Researcher: A tryptophan on a helix stands out at this site, among methionines, prolines and branched strand residues. What are the proteins?

Modeller: The target is an endo-arabinase from Bacteroidota, possibly one domain of it, and the binder is a 65-residue helical minibinder. Every structure here, and every gain, loss or tie, is a computational estimate rather than a measurement.

Researcher: The target sequence is: MKKIFFLLLFSVSIGFAQSEEEAIIALLEKESATWRSGDIKAHADCWSIKPYSRILVSTQQGNSIDVPPAIMLNPPANMMGNGGTSKNSNYKMNINGANAWVSHDEESTTQEGITSYTYELRILEKIDGEWKLVGQSIHPRKIE

The starting binder is: NEEDEDEEFFKEMQKFMEKYAKYVEKIMKGGEIDPEEEKELQEEFKKLMKKFPHNPFFDFFFQAR

A model of the two together, with the target as the first chain:
Amino acid sequence: MKKIFFLLLFSVSIGFAQSEEEAIIALLEKESATWRSGDIKAHADCWSIKPYSRILVSTQQGNSIDVPPAIMLNPPANMMGNGGTSKNSNYKMNINGANAWVSHDEESTTQEGITSYTYELRILEKIDGEWKLVGQSIHPRKIE
Amino acid sequence: NEEDEDEEFFKEMQKFMEKYAKYVEKIMKGGEIDPEEEKELQEEFKKLMKKFPHNPFFDFFFQAR
């Protein structure tokens, strides 16, 4: 009986951790997919813009762009993607209560067949039971 | 040269994004949606993209995301 009770408690703890990681991955996939499809409202729903939010983009040429985060709430339609595909990999996560920071690799291919490679850093908060993006840093990987 | 074109592009893009973000913030604070202002901003973005058609930043940040 005591061993069975211990296994049930252990199983619950593992389930909660997997659920949070899966929820965060699902959010990041939704954010990418809605950007590629041009779904302004669904993409904006992935974000919770805070006074401390930052969106920082480095380019292959060594430029840095400080993207005003409010753009994610209603981007110009032509700024968003027009199809294509992406693949996220090499996730690393630190989840602490309602706060998380996540890094991953991304490989993205436009509708026209142009492929880009990035390192992504994502900062998230859980708000009203849902994970939302509050910050992002995008870094190009070497492209030939 | 490529460095001069890149610098000009990033200056103009940053300026546009700041202008557009002010419009978005106005809407989020309960301001009226002005279809003509939004149309003018969309046209300004299209002109900027046409002015720098070979800059890989569009493919990297916008189209590939």

Each mutant is built on the running best and compared with it. What do Q14Y, F62I and R65D do to the binder?

Modeller: They are predicted to destabilize the complex, and no reliable pose emerges. Originally, binder Q14 hydrogen-bonds to the target's D66 backbone, F62 lies against target W35 and M79, and R65 forms a salt bridge with target E31. Aspartate could repel that glutamate, but the mutations share the blame.

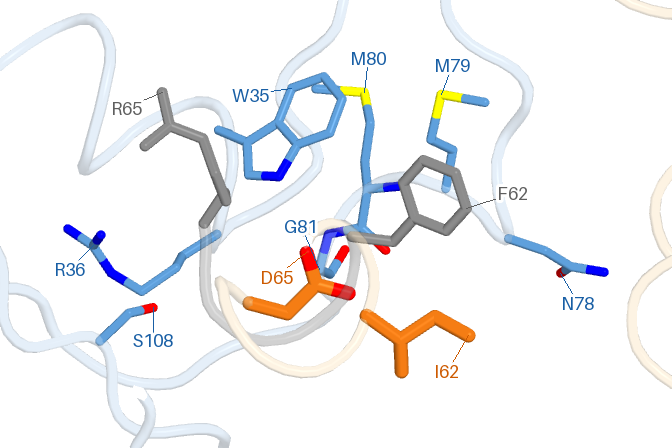
R65D and F62I near target W35 and M79, with old side chains gray, new ones orange and target residues blue. In every panel, a dashed line is a polar contact in that particular model; only those that persist from model to model count as bonds in the text.

Researcher: What about Q14E, Y20R and F57Q?

Modeller: This mutant is less likely to bind, by the model, and cannot be placed with confidence. It gives up the Y20 ring against target P75 and P76, and the third helix's F57 against target V57, T59 and I65. Polar replacements plausibly suit those surfaces poorly, and E14 could bring negative charge near target D66.

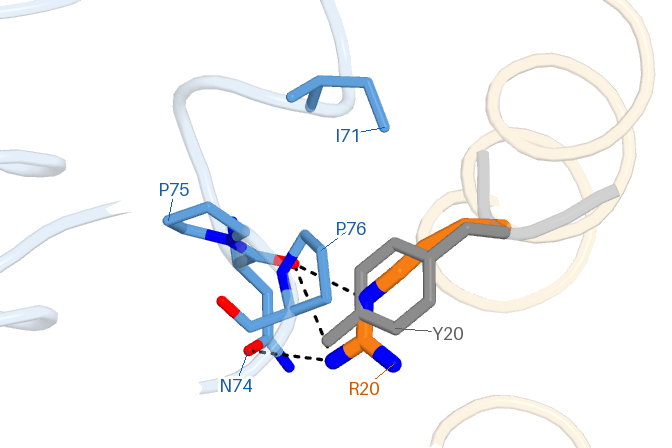
Y20R beside target I71, N74, P75 and P76.

Researcher: And F16V, M17F and Q63R?

Modeller: Together they are inferior by the score. In the first helix, F17 meets target V67, P68 and I71 just as methionine does, while V16 loses a faint touch on target P76. In the tail, R63 only grazes target T110. Binder F57 also leaves target T59, but no single cause stands out.

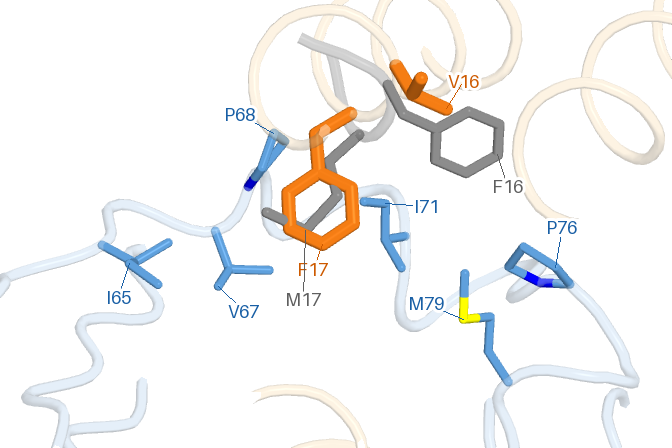
M17F and F16V near target V67, P68, I71 and P76.

Researcher: How do E38S and F45I fare?

Modeller: The pair is predicted to diminish binding. Both sit in the second helix, where I45 keeps phenylalanine's contacts with target N78 and M79, and S38 loses a marginal one with target N74. Binder Q42 slips off target P76. Isoleucine branches close to the backbone and may fit awkwardly, though its effect is not isolated.

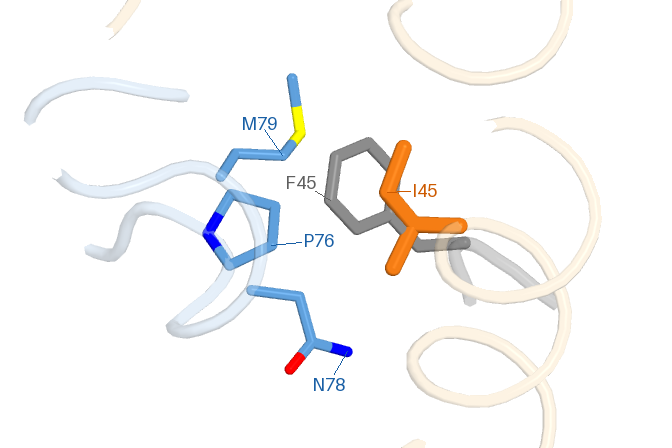
F45I beside target P76, N78 and M79.

Researcher: What comes of D6N, I27S and Q63K?

Modeller: They are predicted to be advantageous, and the mutant becomes the running best. The contacts explain little. N6 brushes target Q61 as aspartate does, S27 loses a slight touch on target N74, and K63 lightly meets target W35, M80 and G81, where glutamine skims G81, N82 and T110.

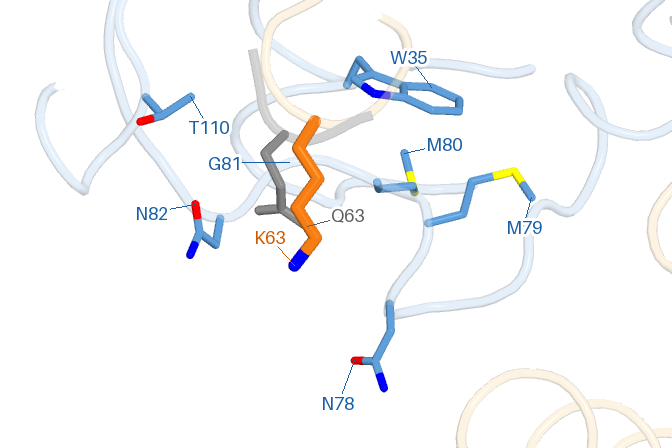
Q63K near target W35, M80, G81, N82 and T110.

Researcher: What happens with E25F, Q42L and F62W?

Modeller: The mutant is far inferior by the score. F25 loses glutamate's contact with target A70, while L42 settles onto target P76. W62 spreads over target N78, M79 and M80 but loses the backbone hydrogen bond to target W35. The larger ring may displace the tail, although any of these mutations could be responsible.

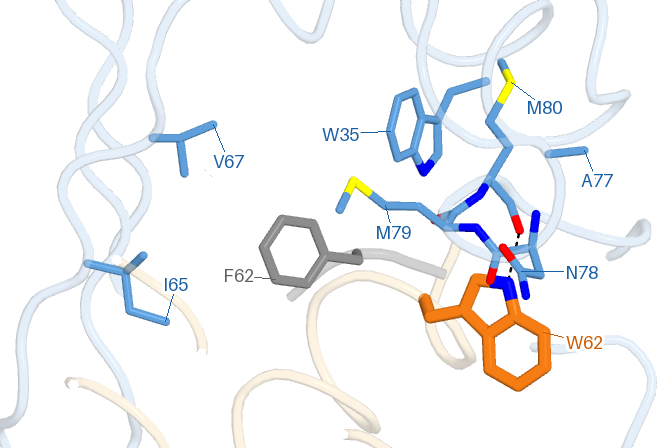
F62W near target W35, N78, M79 and M80.

Researcher: What does M17L do alone?

Modeller: It is predicted to stabilize the complex and is carried forward. Leucine keeps target P68 and I71 and exchanges V67 for M79, while binder Q14 now rests against target D66. Leucine favors helices and is less flexible than methionine, so it may fill this hydrophobic patch at a lower cost in ordering.

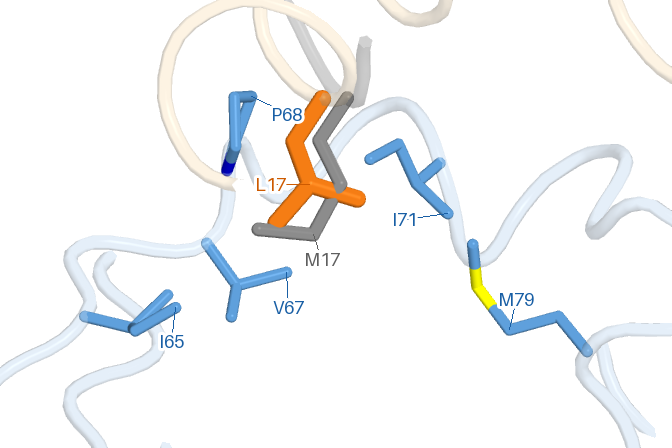
M17L among target V67, P68, I71 and M79.

Researcher: And A21L?

Modeller: That is predicted to be severely damaging, with no dependable pose left. Alanine on the first helix sits directly against target P68. There is probably too little room for leucine, which would push the helix away.

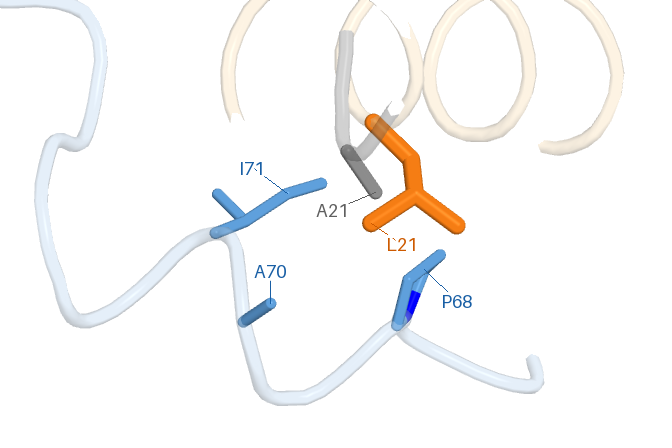
A21L facing target P68, A70 and I71.

Researcher: How about F45L with F60L?

Modeller: The pair is predicted to boost binding and joins the running best. L45 adds target P76 to N78 and M79. In the third helix, L60 keeps target P140 and trades T118 for T59. Binder L17 and F57 both reach target V67, suggesting that smaller side chains let the helices settle differently. The gain comes despite losing the salt bridge from binder R65 to target E31.

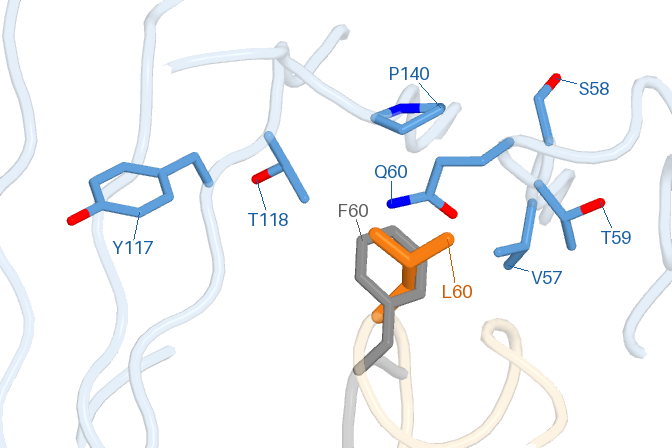
F60L near target T59, T118 and P140.

Researcher: What is the effect of F61Y?

Modeller: It makes the binder less likely to bind, by the model. F61, on the third helix, occupies a pocket of target W35, V57, V67, M72, M79 and I138, with a backbone hydrogen bond to W35. Tyrosine retains only V57 and I138. Its hydroxyl is presumably hard to accommodate in such nonpolar surroundings.

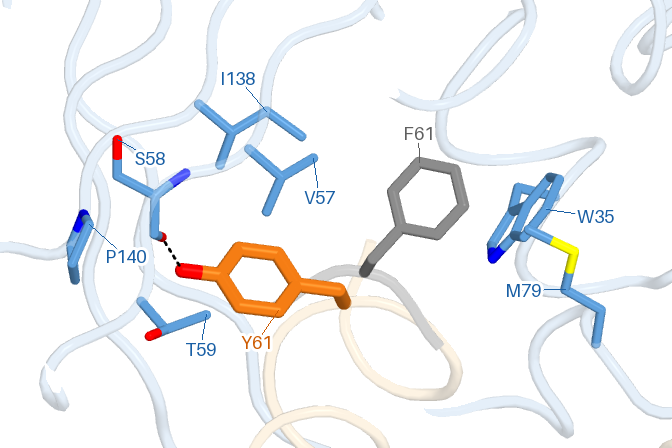
F61Y near target W35, V57, M79 and I138.

Researcher: What do E18D, A21G and Q42N give?

Modeller: A mutant that is superior by the score, so all are kept. D18 lightly touches target D66 and P68, and N42 still skims target P76 and N78. G21 only grazes target P68, A70 and I71, while binder V24 gains packing on A70. Glycine may let the helix approach closely, consistent with leucine's result there, but it cannot take sole credit.

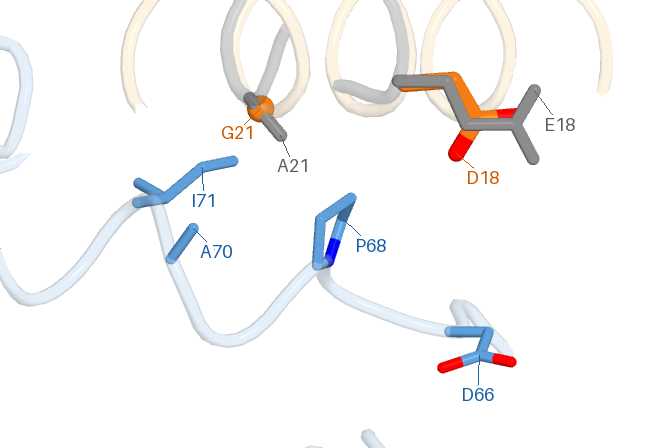
A21G and E18D near target D66, P68, A70 and I71.

Researcher: And M49A?

Modeller: It is predicted to destabilize the complex. This second-helix methionine merely brushes target N78, and alanine has no lasting contact. Yet binder L60 comes off target T59 and P140, and binder D59 loses its backbone hydrogen bond to target S116. M49 may therefore support the binder's own packing.

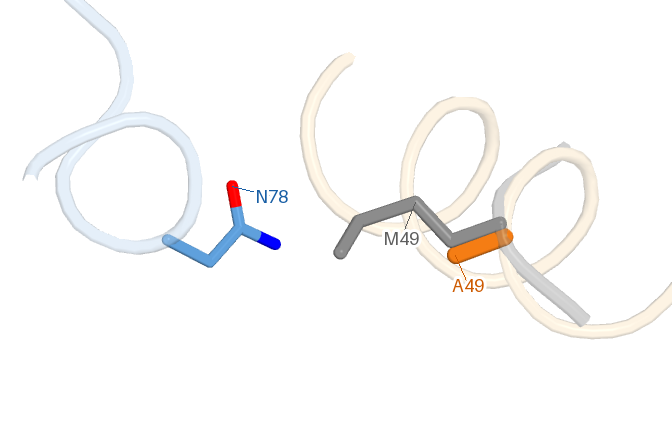
M49A near target N78.

Researcher: How does K63N compare?

Modeller: It is predicted to be tolerated, with no real change, so lysine stays. K63 by now lies against target W35, R36 and T110 and hydrogen-bonds to target M79 and S116. Asparagine keeps T110 and makes a backbone hydrogen bond to target S108. The tail apparently has alternative ways to sit.

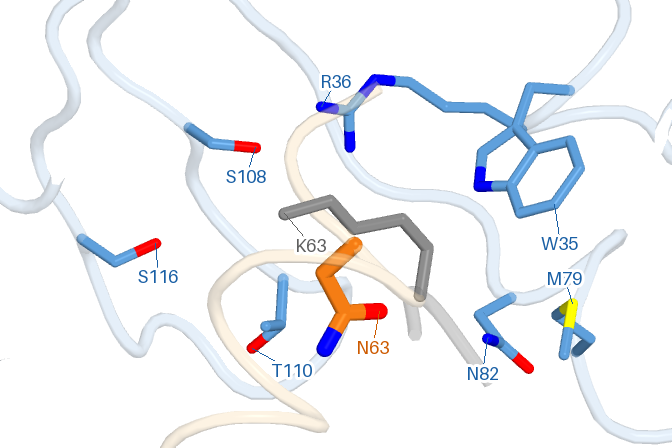
K63N near target W35, R36, S108, T110 and S116.

Researcher: What about E38Q, D59K and L60I?

Modeller: They come out level by the score and are not kept. Q38 gains a hydrogen bond to target N74. K59 preserves the backbone bond to target S116 and adds packing on target I114. I60 keeps target T59 but swaps P140 for T118 and I138. The new contacts bring no net advantage.

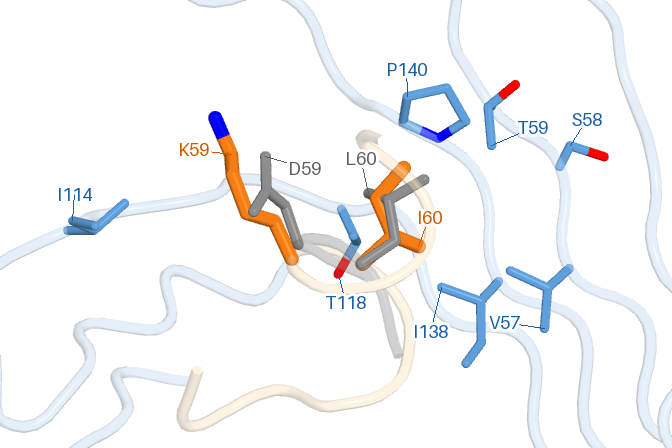
L60I and D59K near target T59, I114, T118, I138 and P140.

Researcher: And I33P, L48I and F61H?

Modeller: That combination is predicted to diminish binding. Binder positions 33 and 48 have no steady target contact before or after. H61 keeps the backbone bond to target W35 but packs only on I138. The smaller, more polar ring is the likeliest cause, though changes within the binder could contribute.

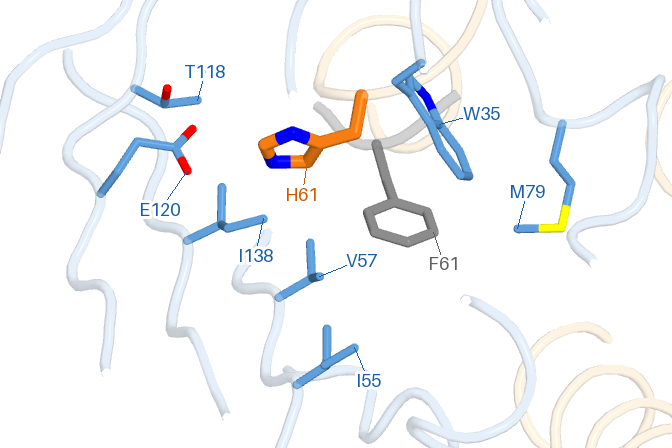
F61H near target W35, V57, M79 and I138.

Researcher: What does E38Q do by itself?

Modeller: It is predicted to leave binding about the same, and is not adopted. Glutamine turns a faint touch on target N74 into a hydrogen bond. At the interface's edge, that bond may simply replace one with water.

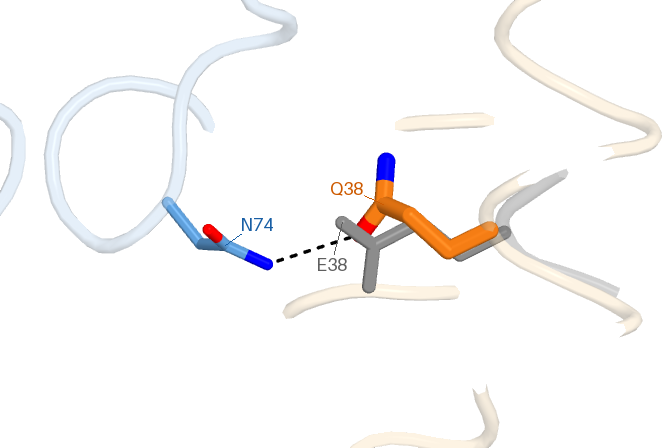
E38Q beside target N74.

Researcher: And L60I by itself?

Modeller: It is about as likely to bind, by the model, so leucine remains. Both side chains rest on target T59 and P140, which seem to accept either branching pattern.

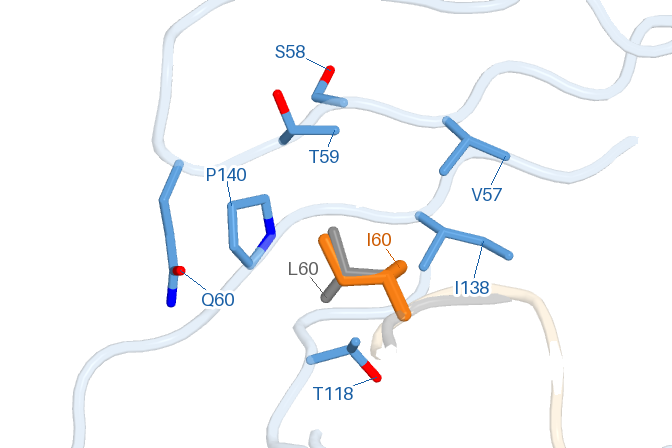
L60I near target T59 and P140.

Researcher: What follows from G30S, E38Q and F61H?

Modeller: They are predicted to be damaging. Loop residue S30, like glycine, stays clear of the target, and Q38 again bonds to target N74. H61 abandons most of the pocket, lying on target V57 and T59 and hydrogen-bonding to the target's Q60 backbone. Since E38Q alone is neutral, suspicion falls on histidine, though G30S is not excluded.

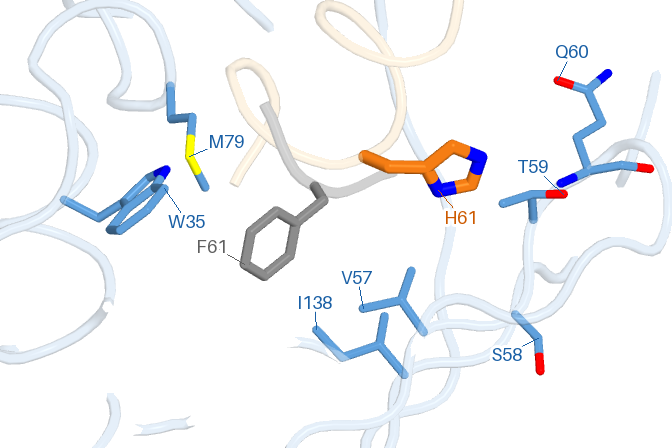
F61H near target W35, V57, T59 and Q60.

Researcher: What about I33P alone?

Modeller: It is predicted to be tolerated without gain, and is not kept. Neither residue in this binder loop holds a target contact, although binder E38 picks up a hydrogen bond to target N74. This points to F61H or L48I as the source of the earlier loss with I33P.

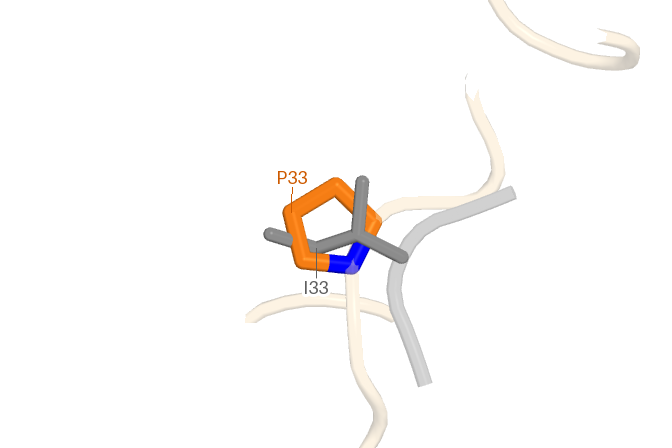
I33P, with no target residue close enough to be drawn.

Researcher: Which design is best overall?

Modeller: The one carrying D6N, M17L, E18D, A21G, I27S, Q42N, F45L, F60L and Q63K. It is far superior to the start by the score, and its predicted interface is confident.

Its sequence is: NEEDENEEFFKEMQKFLDKYGKYVEKSMKGGEIDPEEEKELNEELKKLMKKFPHNPFFDLFFKAR

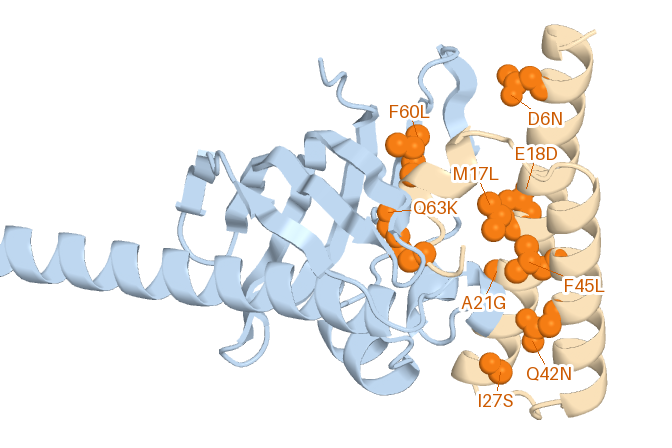
The final complex, with the target pale blue, the binder pale orange and side chains that differ from the start as orange spheres.

Researcher: So what does this target want from a binder?

Modeller: The predictions favor a hydrophobic center, with binder F61 in the pocket between target W35, V57, V67, M72, M79 and I138. Around it, they favor leucine at binder position 17 against target P68 and I71, and a very small residue at 21. Leucine at 45, against target P76, and at 60, against target T59 and P140, is favored as a pair, with isoleucine equally acceptable at 60.

The best model also retains binder F10 and F57 on target I65, Y20 on target P76, F62 on target M79, and Q14 bonded to the target's D66 backbone. None of these is tested alone. Binder M49 appears worth keeping despite its slight contact, while positions 33, 38 and 63 have some latitude.

The predictions argue against bulk at binder position 21, polar rings at 61 and trimming 49 to alanine. They favor a close nonpolar fit over extra hydrogen bonds at the rim.